# Shaping a nanobody interface against an ArnR1-like winged helix domain

A glutamate juts from a helix of the target, an archaeal ArnR1-like winged helix-turn-helix domain-containing protein. Methionines lie on either side, so a nanobody approaching this site meets a negative charge amid greasy side chains. All structures and binding effects described here are predicted by computation, and none has been measured in a laboratory.

Target sequence: MELLKAIGFIKRGKNRKEIFMNLDKPMMPSELVMKIYKSNSNTYFNLVSRALSELKDKKLVEVVNPEERTGRIYRRTKEGEKVAKELK

Starting nanobody sequence: QLQLVETGGGLVKPGGSLRLSCVVSGFSVSRYLMAWVRQAPGKELEWVSSISQLTGWIYYEDSVKGRFTISTDNAKNTLYLQMSSLKPEDTAVYYCARIDDGSKTKEYWGQGTQVTVSS

Co-folded model of the target and the binder:
């Protein structure tokens, strides 16, 4: 995925950039919800889970423990780190 | 089947210390995001601290950083909150919680323990 296209993709999602940038170390979705929103609700969990799925489909993030059904841990990929650097 | 039981609350002077304990049964504290949440009279719930042994992530709310320490004892299946330099603003009911990452967010809560900081 081209760098400029990845930047545009991340910027177009209201919550996508916030979630992407806060994934600065491996984290579970509920940890991101807590870090960003200081709350635990289905609304925020769904927002974070959707954004992580979209970012994973673009290969900007990946699941560290794909064999687990719950407690999945996400991190930025090598390409995701390049994009994060440009978005600072 | 799942139980979380908080203890260790009480009345303490400003500047004092307390250690809260949460004994858990029905699941392992090492496998989930565990949290301390508090509610002061007339206030909304406030997430105080969280710990995940899966990721090593530890969270502290800004007003408690440097004063509170979250920890676990896996052999006793127990979550702790060591509170020091307590202030009147820390007065609240403190709850132990498990936060799930399943298909829907679920919370499991204890009944709470009262912490009162008063001169």

Residues are numbered sequentially along each chain, not by an antibody scheme. At the start, the nanobody's CDR1 and CDR2 loops gather around that glutamate, target Glu31, while CDR3 reaches target Ser30, Asn40, Asn42 and Phe45. Each step makes substitutions in the nanobody and is compared with the parent, the best design up to that point.

## CDR2 and the helix bearing Ser30 and Glu31

Step 1 makes Thr55→Glu in CDR2, where the threonine hydrogen-bonds to target Glu31 and rests against Met27 and Ile73. Predicted affinity decreases, and the parent stays. The variant has no reliable modelled pose, but a likely problem is repulsion between the new carboxylate and target Glu31.

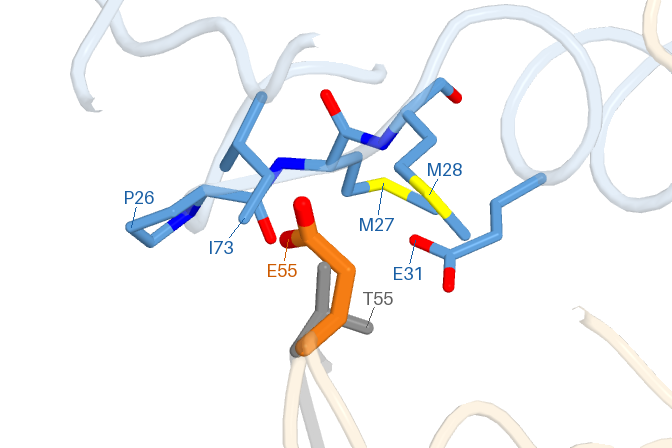
Thr55→Glu laid onto the parent's pose near target Met27, Glu31 and Ile73, with the old side chain gray, the new one orange and target residues blue. Throughout, dashed lines are the polar contacts of just the one model drawn; a bond that most other predictions lack is treated as absent in the text.

Step 2 combines Leu54→Ser in CDR2 with Asp101→Thr and Thr105→Gln in CDR3. Leu54 grazes target Met28 and Ile73, Asp101 hydrogen-bonds to target Ser30, and Thr105 touches target Phe45 while its backbone bonds to Asn42. The variant ranks worse and is set aside. Its placement is uncertain; losing the aspartate's bonds may matter, but the three effects cannot be separated.

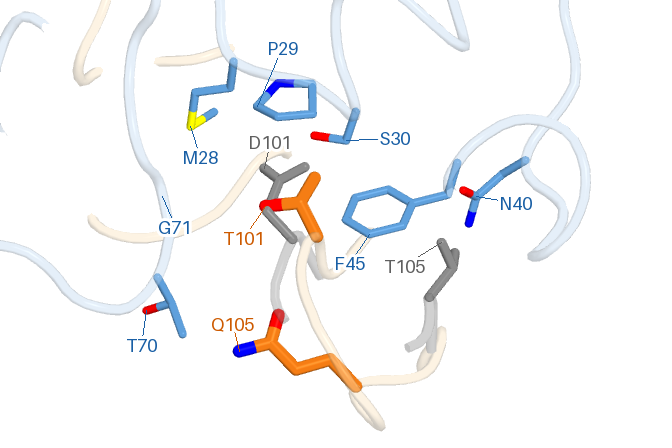
Asp101→Thr and Thr105→Gln laid onto the parent's pose, with target Ser30, Asn40 and Phe45.

In step 3, Ser52→Ile replaces a CDR2 serine that hydrogen-bonds to target Glu31. Computed binding goes down, so the starting design remains the parent. No dependable pose emerges, plausibly because a branched hydrocarbon crowds the carboxylate without offering it a hydrogen bond.

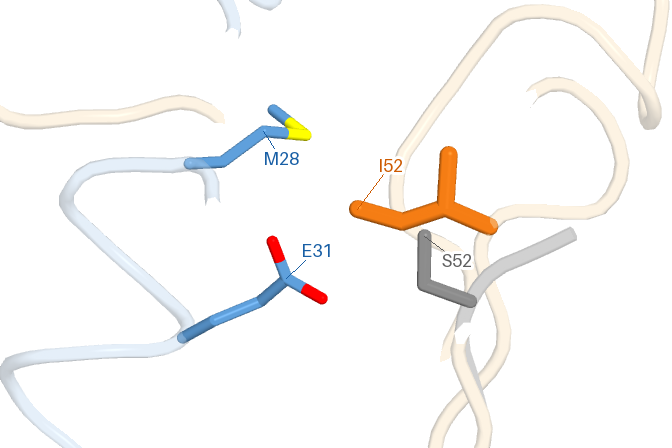
Ser52→Ile beside target Met28 and Glu31.

## CDR1 and CDR3 across the helix face

Step 4 brings Leu33→Ile in CDR1, Gly56→Asp in CDR2 and Ser103→Asp in CDR3. Leu33 lies against target Ser30 and Glu31, Gly56 has no lasting contact, and Ser103 brushes target Phe45. Predicted affinity increases greatly, and all three substitutions are carried forward.

Ile33 now meets target Met28 and Glu31, and the backbones of Asp56 and Thr55 hydrogen-bond to target Lys25. Asp103 has no steady partner. Binder Lys104 gains a bond to target Asn40, while Thr105 loses its bond to target Asn42. The loops may be seated better overall, though no single substitution can take the credit.

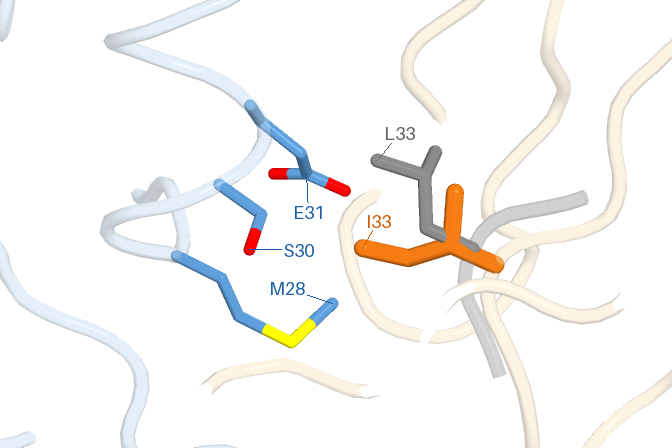
Leu33→Ile with target Met28, Ser30 and Glu31.

Step 5 pairs Ile33→Tyr with Asp100→Glu in CDR3. The isoleucine contacts target Met28 and Glu31, and the aspartate only skims target Ser30. The modelled interaction gets much stronger, making this variant the parent.

Tyr33 lies over target Ser30 and Glu31, and the backbone of Glu100 bonds to that serine. Binder Trp47, in the framework, gains contact with target Ser39, as does binder Ile99 with target Asn40. A broad ring probably covers the helix better, although Glu100 may also contribute.

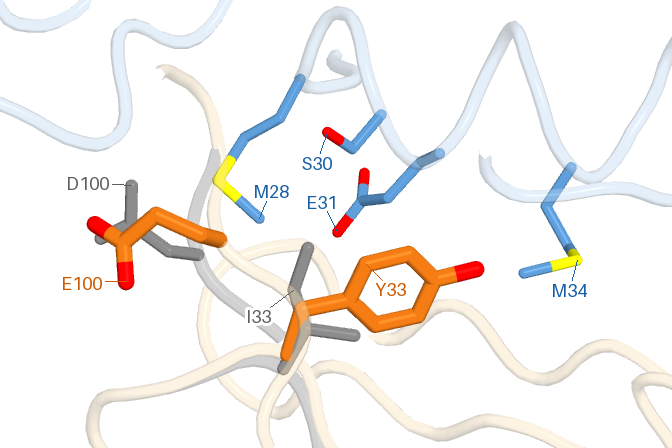
Ile33→Tyr and Asp100→Glu with target Met28, Ser30, Glu31 and Met34.

In step 6, Glu107→His changes a CDR3 residue that hydrogen-bonds to target Asn40. Predicted binding is sharply reduced, and Glu107 stays. The histidine finds no steady partner, and other contacts fall away, including binder Ile99 with target Asn40 and binder Lys104 with target Ser30. The glutamate's reach and ability to accept hydrogen bonds may help hold CDR3 in place.

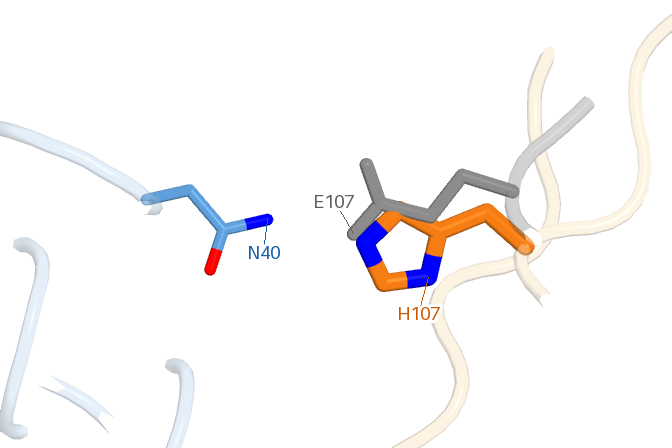
Glu107→His beside target Asn40.

Step 7 makes Asp101→Met and Lys104→Gln in CDR3. Asp101 bonds to the backbone and side chain of target Ser30, nestling among Met28, Pro29 and Gly71. Lys104 bonds to target Ser30 and Asn40 and lies along Asn42 and Phe45. The pair ranks far worse and is dropped. The variant cannot be placed with confidence, perhaps because the loop's polar network has come apart.

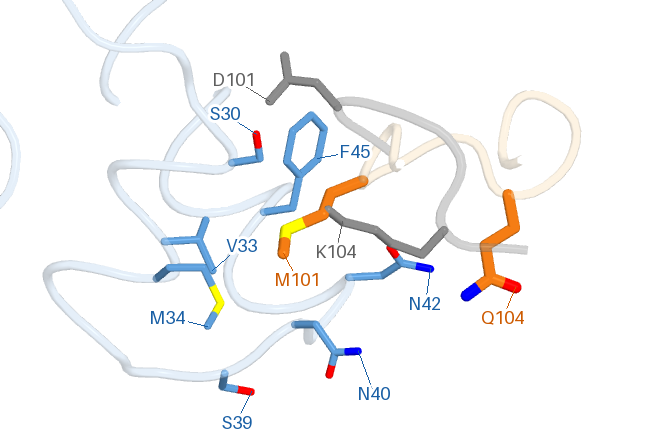
Asp101→Met and Lys104→Gln with target Ser30, Asn40, Asn42 and Phe45.

Step 8, Tyr33→Ser, exchanges the ring lying over target Ser30 and Glu31 for a small polar side chain. Computed binding goes down steeply, so the tyrosine is kept. Ser33 does hydrogen-bond to target Glu31, but CDR3 contacts slip, including binder Asp101 with target Pro29. The new bond apparently cannot make up for the surface that the ring covers.

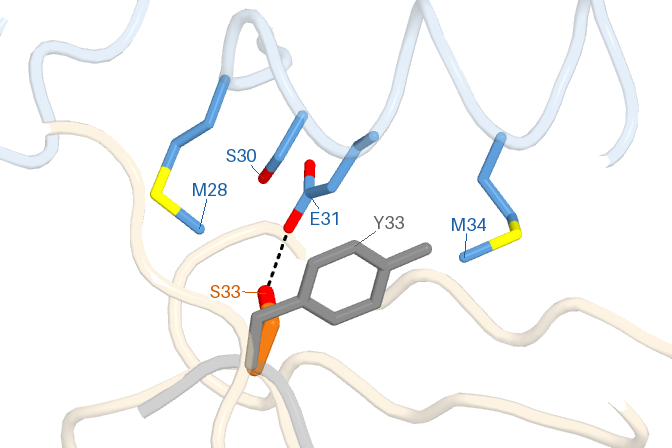
Tyr33→Ser with target Met28, Ser30, Glu31 and Met34.

## The methionine surface and neighbouring loops

Step 9 joins Trp57→Ser in CDR2 with Lys104→Arg and Thr105→Phe. Trp57 spreads across target Met27, Glu31 and Lys35, Lys104 bonds to target Ser30 and Asn40, and Thr105 has no stable contact in this parent. Predicted affinity decreases markedly, and none of the three is retained.

Ser57 bonds to target Lys25 and Glu31, and Phe105 settles against target Asn40, Asn42 and Phe45. However, Arg104 only grazes target Phe45, and binder Ser52 loses its bond to target Glu31. Losing the indole's packing, the lysine's bonds or both probably outweighs the gains.

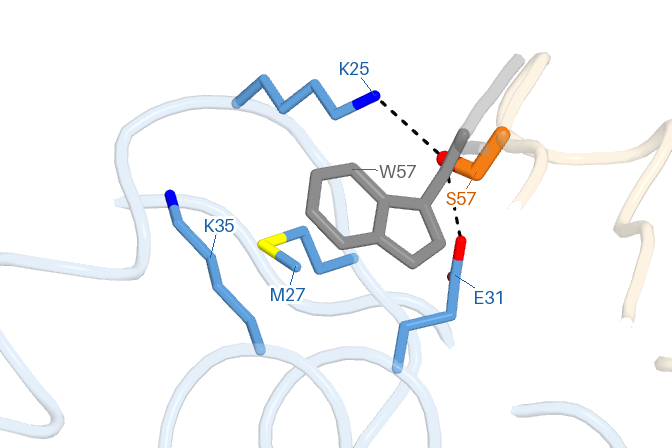
Trp57→Ser with target Lys25, Met27, Glu31 and Lys35.

Step 10 introduces Ser52→Asn and Thr55→Tyr. Both old residues hydrogen-bond to target Glu31, and Thr55 also touches target Ile73 and bonds through its backbone to Lys25. The modelled interaction gets much weaker, leaving the parent in place. There is no trustworthy pose to inspect. Tyrosine may be too large for the threonine's niche, but this step alone cannot assign blame.

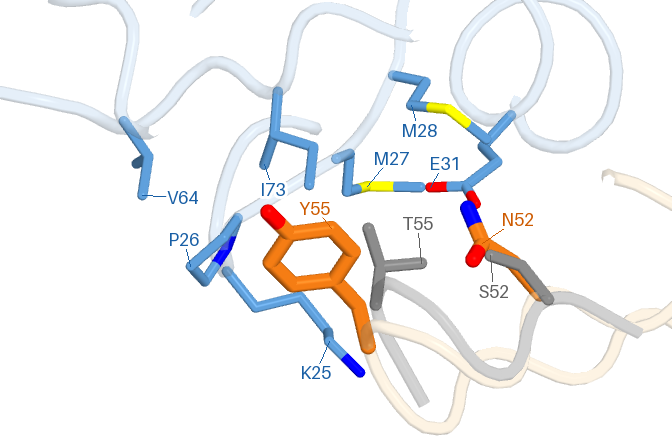
Thr55→Tyr and Ser52→Asn laid onto the parent's pose, with target Lys25, Met27, Glu31 and Ile73.

In step 11, Gly102→Arg adds a long side chain where CDR3 scarcely reaches target Phae45. Predicted binding is essentially unchanged, and the glycine stays. Arg102 bonds to the backbone of target Glu68 and runs along Arg69, Thr70 and Gly71, but it also approaches the positive charge of target Arg72. Repulsion and the cost of ordering a flexible side chain may cancel the added contact.

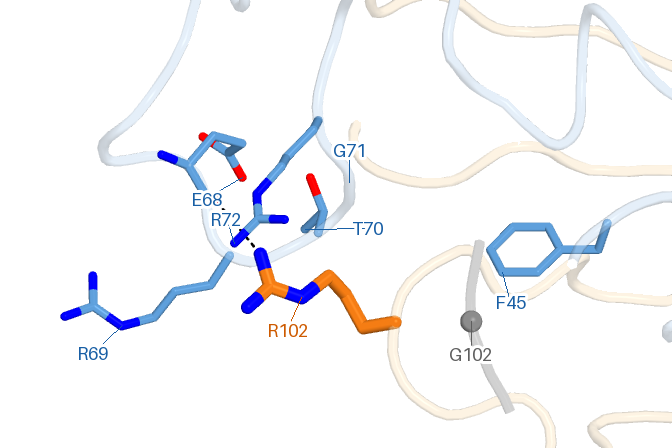
Gly102→Arg with target Phe45 and the stretch from Glu68 to Arg72.

Step 12 makes Tyr33→Phe, over target Ser30 and Glu31, and Leu54→Ile, against target Met28. The variant ranks about the same and is not adopted. Phe33 keeps the tyrosine's contacts and adds target Met34, while Ile54 still meets target Met28. This suggests that the ring at binder position 33 matters more than its hydroxyl.

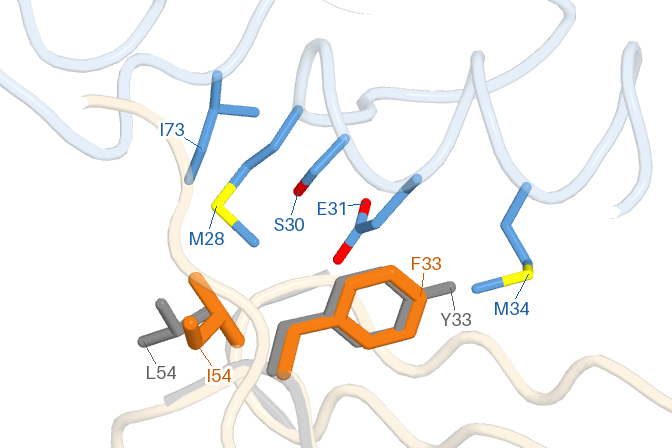
Tyr33→Phe and Leu54→Ile with target Met28, Ser30, Glu31 and Met34.

## Polar contacts at Glu31 and Ser30

Step 13 combines Tyr33→Phe, Ser52→Phe and Trp57→Ser. All three old residues meet target Glu31, the serine by a hydrogen bond and the rings by packing. Computed binding goes down, and the parent is retained.

Both phenylalanines contact target Met28 and Glu31, while binder Ser57 and Tyr59 hydrogen-bond to that glutamate. Tyr59 also leaves target Lys38. Since Phe33 appears tolerated in step 12, the substitutions at 52 and 57 are the likelier causes.

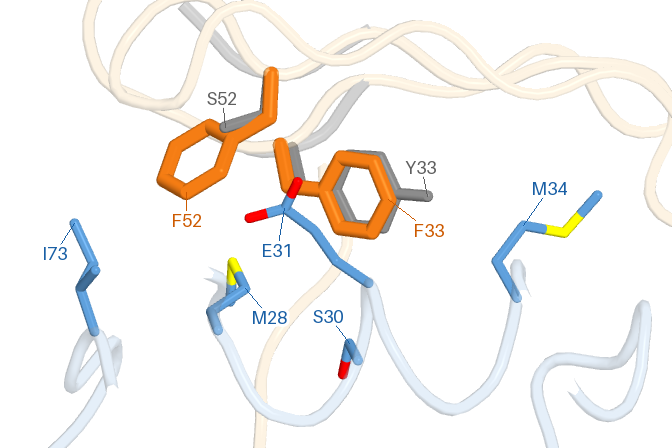
Tyr33→Phe and Ser52→Phe with target Met28, Ser30, Glu31 and Ile73.

Step 14 makes Ser52→Asn alone, again replacing the hydroxyl that bonds to target Glu31. Predicted binding is improved, and this variant becomes the parent.

Asn52 keeps the hydrogen bond and also presses against the glutamate. Binder Lys104 gains contact with target Ser41 and a backbone bond to Asn42, though binder Leu54 and Ile99 lose packing. The slightly longer amide seems to fit more snugly while remaining a donor. In hindsight, the loss in step 10 probably comes from Tyr55, alone or in combination with Asn52.

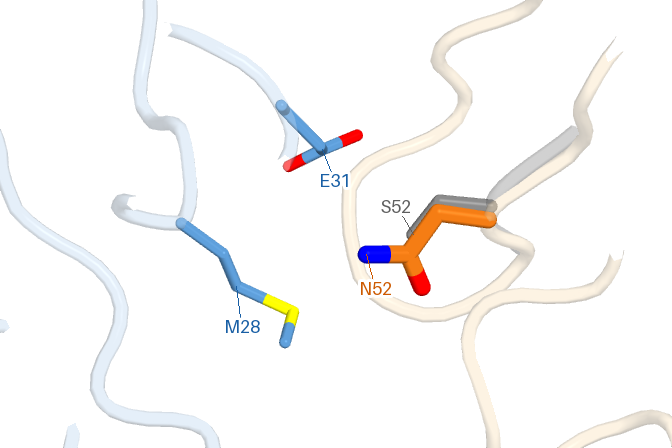
Ser52→Asn beside target Met28 and Glu31.

Step 15 isolates Asp101→Met. In this parent, the aspartate bonds to the side chain of target Ser30 and the backbones of Ser30 and Gly71, beside Met28 and Pro29. Predicted affinity decreases by a wide margin, so Asp101 stays. The methionine lies instead against target Ser30, Val33, Asn40 and Phe45. Such packing appears a poor substitute for a compact carboxylate that accepts bonds from backbone and hydroxyl alike.

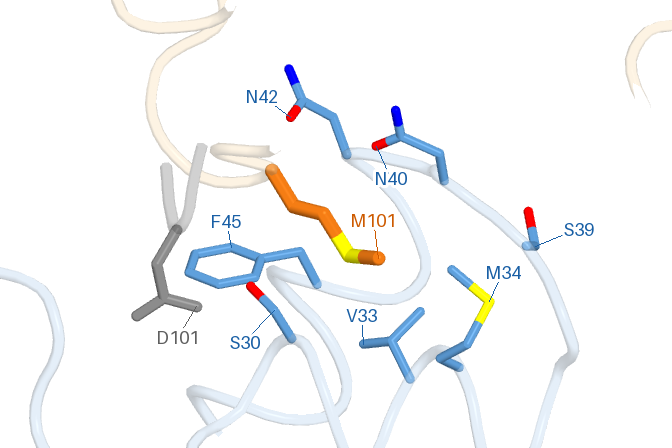
Asp101→Met with the parent laid onto the new pose, showing target Ser30, Val33, Asn40 and Phe45.

Step 16 couples Tyr33→His with Asn52→Glu. The tyrosine covers target Ser30 and Glu31, and the asparagine bonds to the latter. This variant ranks far worse and is discarded. The nanobody adopts a different pose, with His33 against target Phe45 and Glu52 bonded to target Ser30. Repulsion from target Glu31 may drive the shift, possibly helped by the smaller, more polar ring.

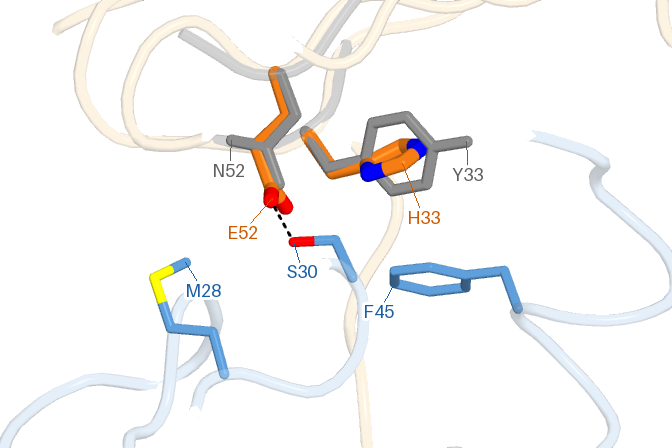
Tyr33→His and Asn52→Glu with the parent laid onto the new pose, showing target Met28, Ser30 and Phe45.

## The whole interface

The best design is the variant from step 14, which ranks far better than the start and has a confidently predicted interface. Relative to the start, it carries Leu33→Tyr, Ser52→Asn, Gly56→Asp, Asp100→Glu and Ser103→Asp.

Final nanobody sequence: QLQLVETGGGLVKPGGSLRLSCVVSGFSVSRYYMAWVRQAPGKELEWVSSINQLTDWIYYEDSVKGRFTISTDNAKNTLYLQMSSLKPEDTAVYYCARIEDGDKTKEYWGQGTQVTVSS

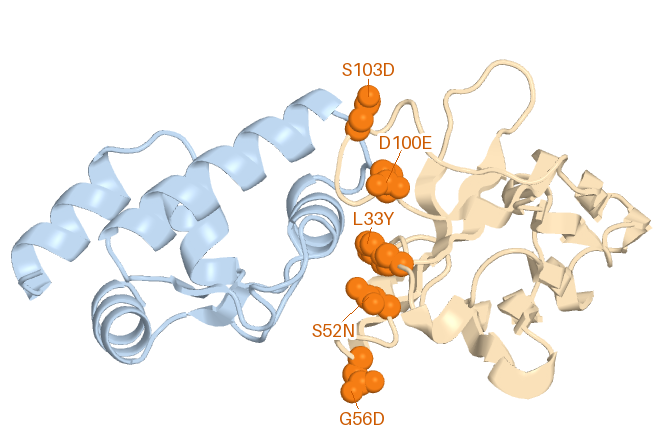
The whole final complex, with the target pale blue, the nanobody pale orange and side chains that differ from the start as orange spheres.

Around target Glu31, the predictions favor compact, neutral hydrogen-bond donors flanked by aromatic rings. The binder's donors are Asn52 and Thr55, and its rings are Tyr or Phe at 33 and probably Trp57, which covers target Met27, Met34 and Lys35. The backbone at binder positions 55 and 56 engages target Lys25. Binder Trp47 and Tyr59 complete the packing around target Met34, although neither is varied here.

In CDR3, the predictions favor well-placed polar side chains: Asp101 for target Ser30 and Gly71, and Glu107 for target Asn40. Binder Lys104 spans target Ser30, Asn40, Asn42 and Phe45 and looks worth keeping, though it is never changed alone.

The predictions disfavor acidic or bulky hydrophobic side chains at binder positions 52 and 55, a small residue in place of the ring at 33 or probably 57, and loss of the carboxylates at 101 and 107. Added contact at the rim, as with Arg102, brings no clear predicted gain. The favored binder satisfies the polar groups of target Ser30, Glu31 and Asn40 and packs closely around them.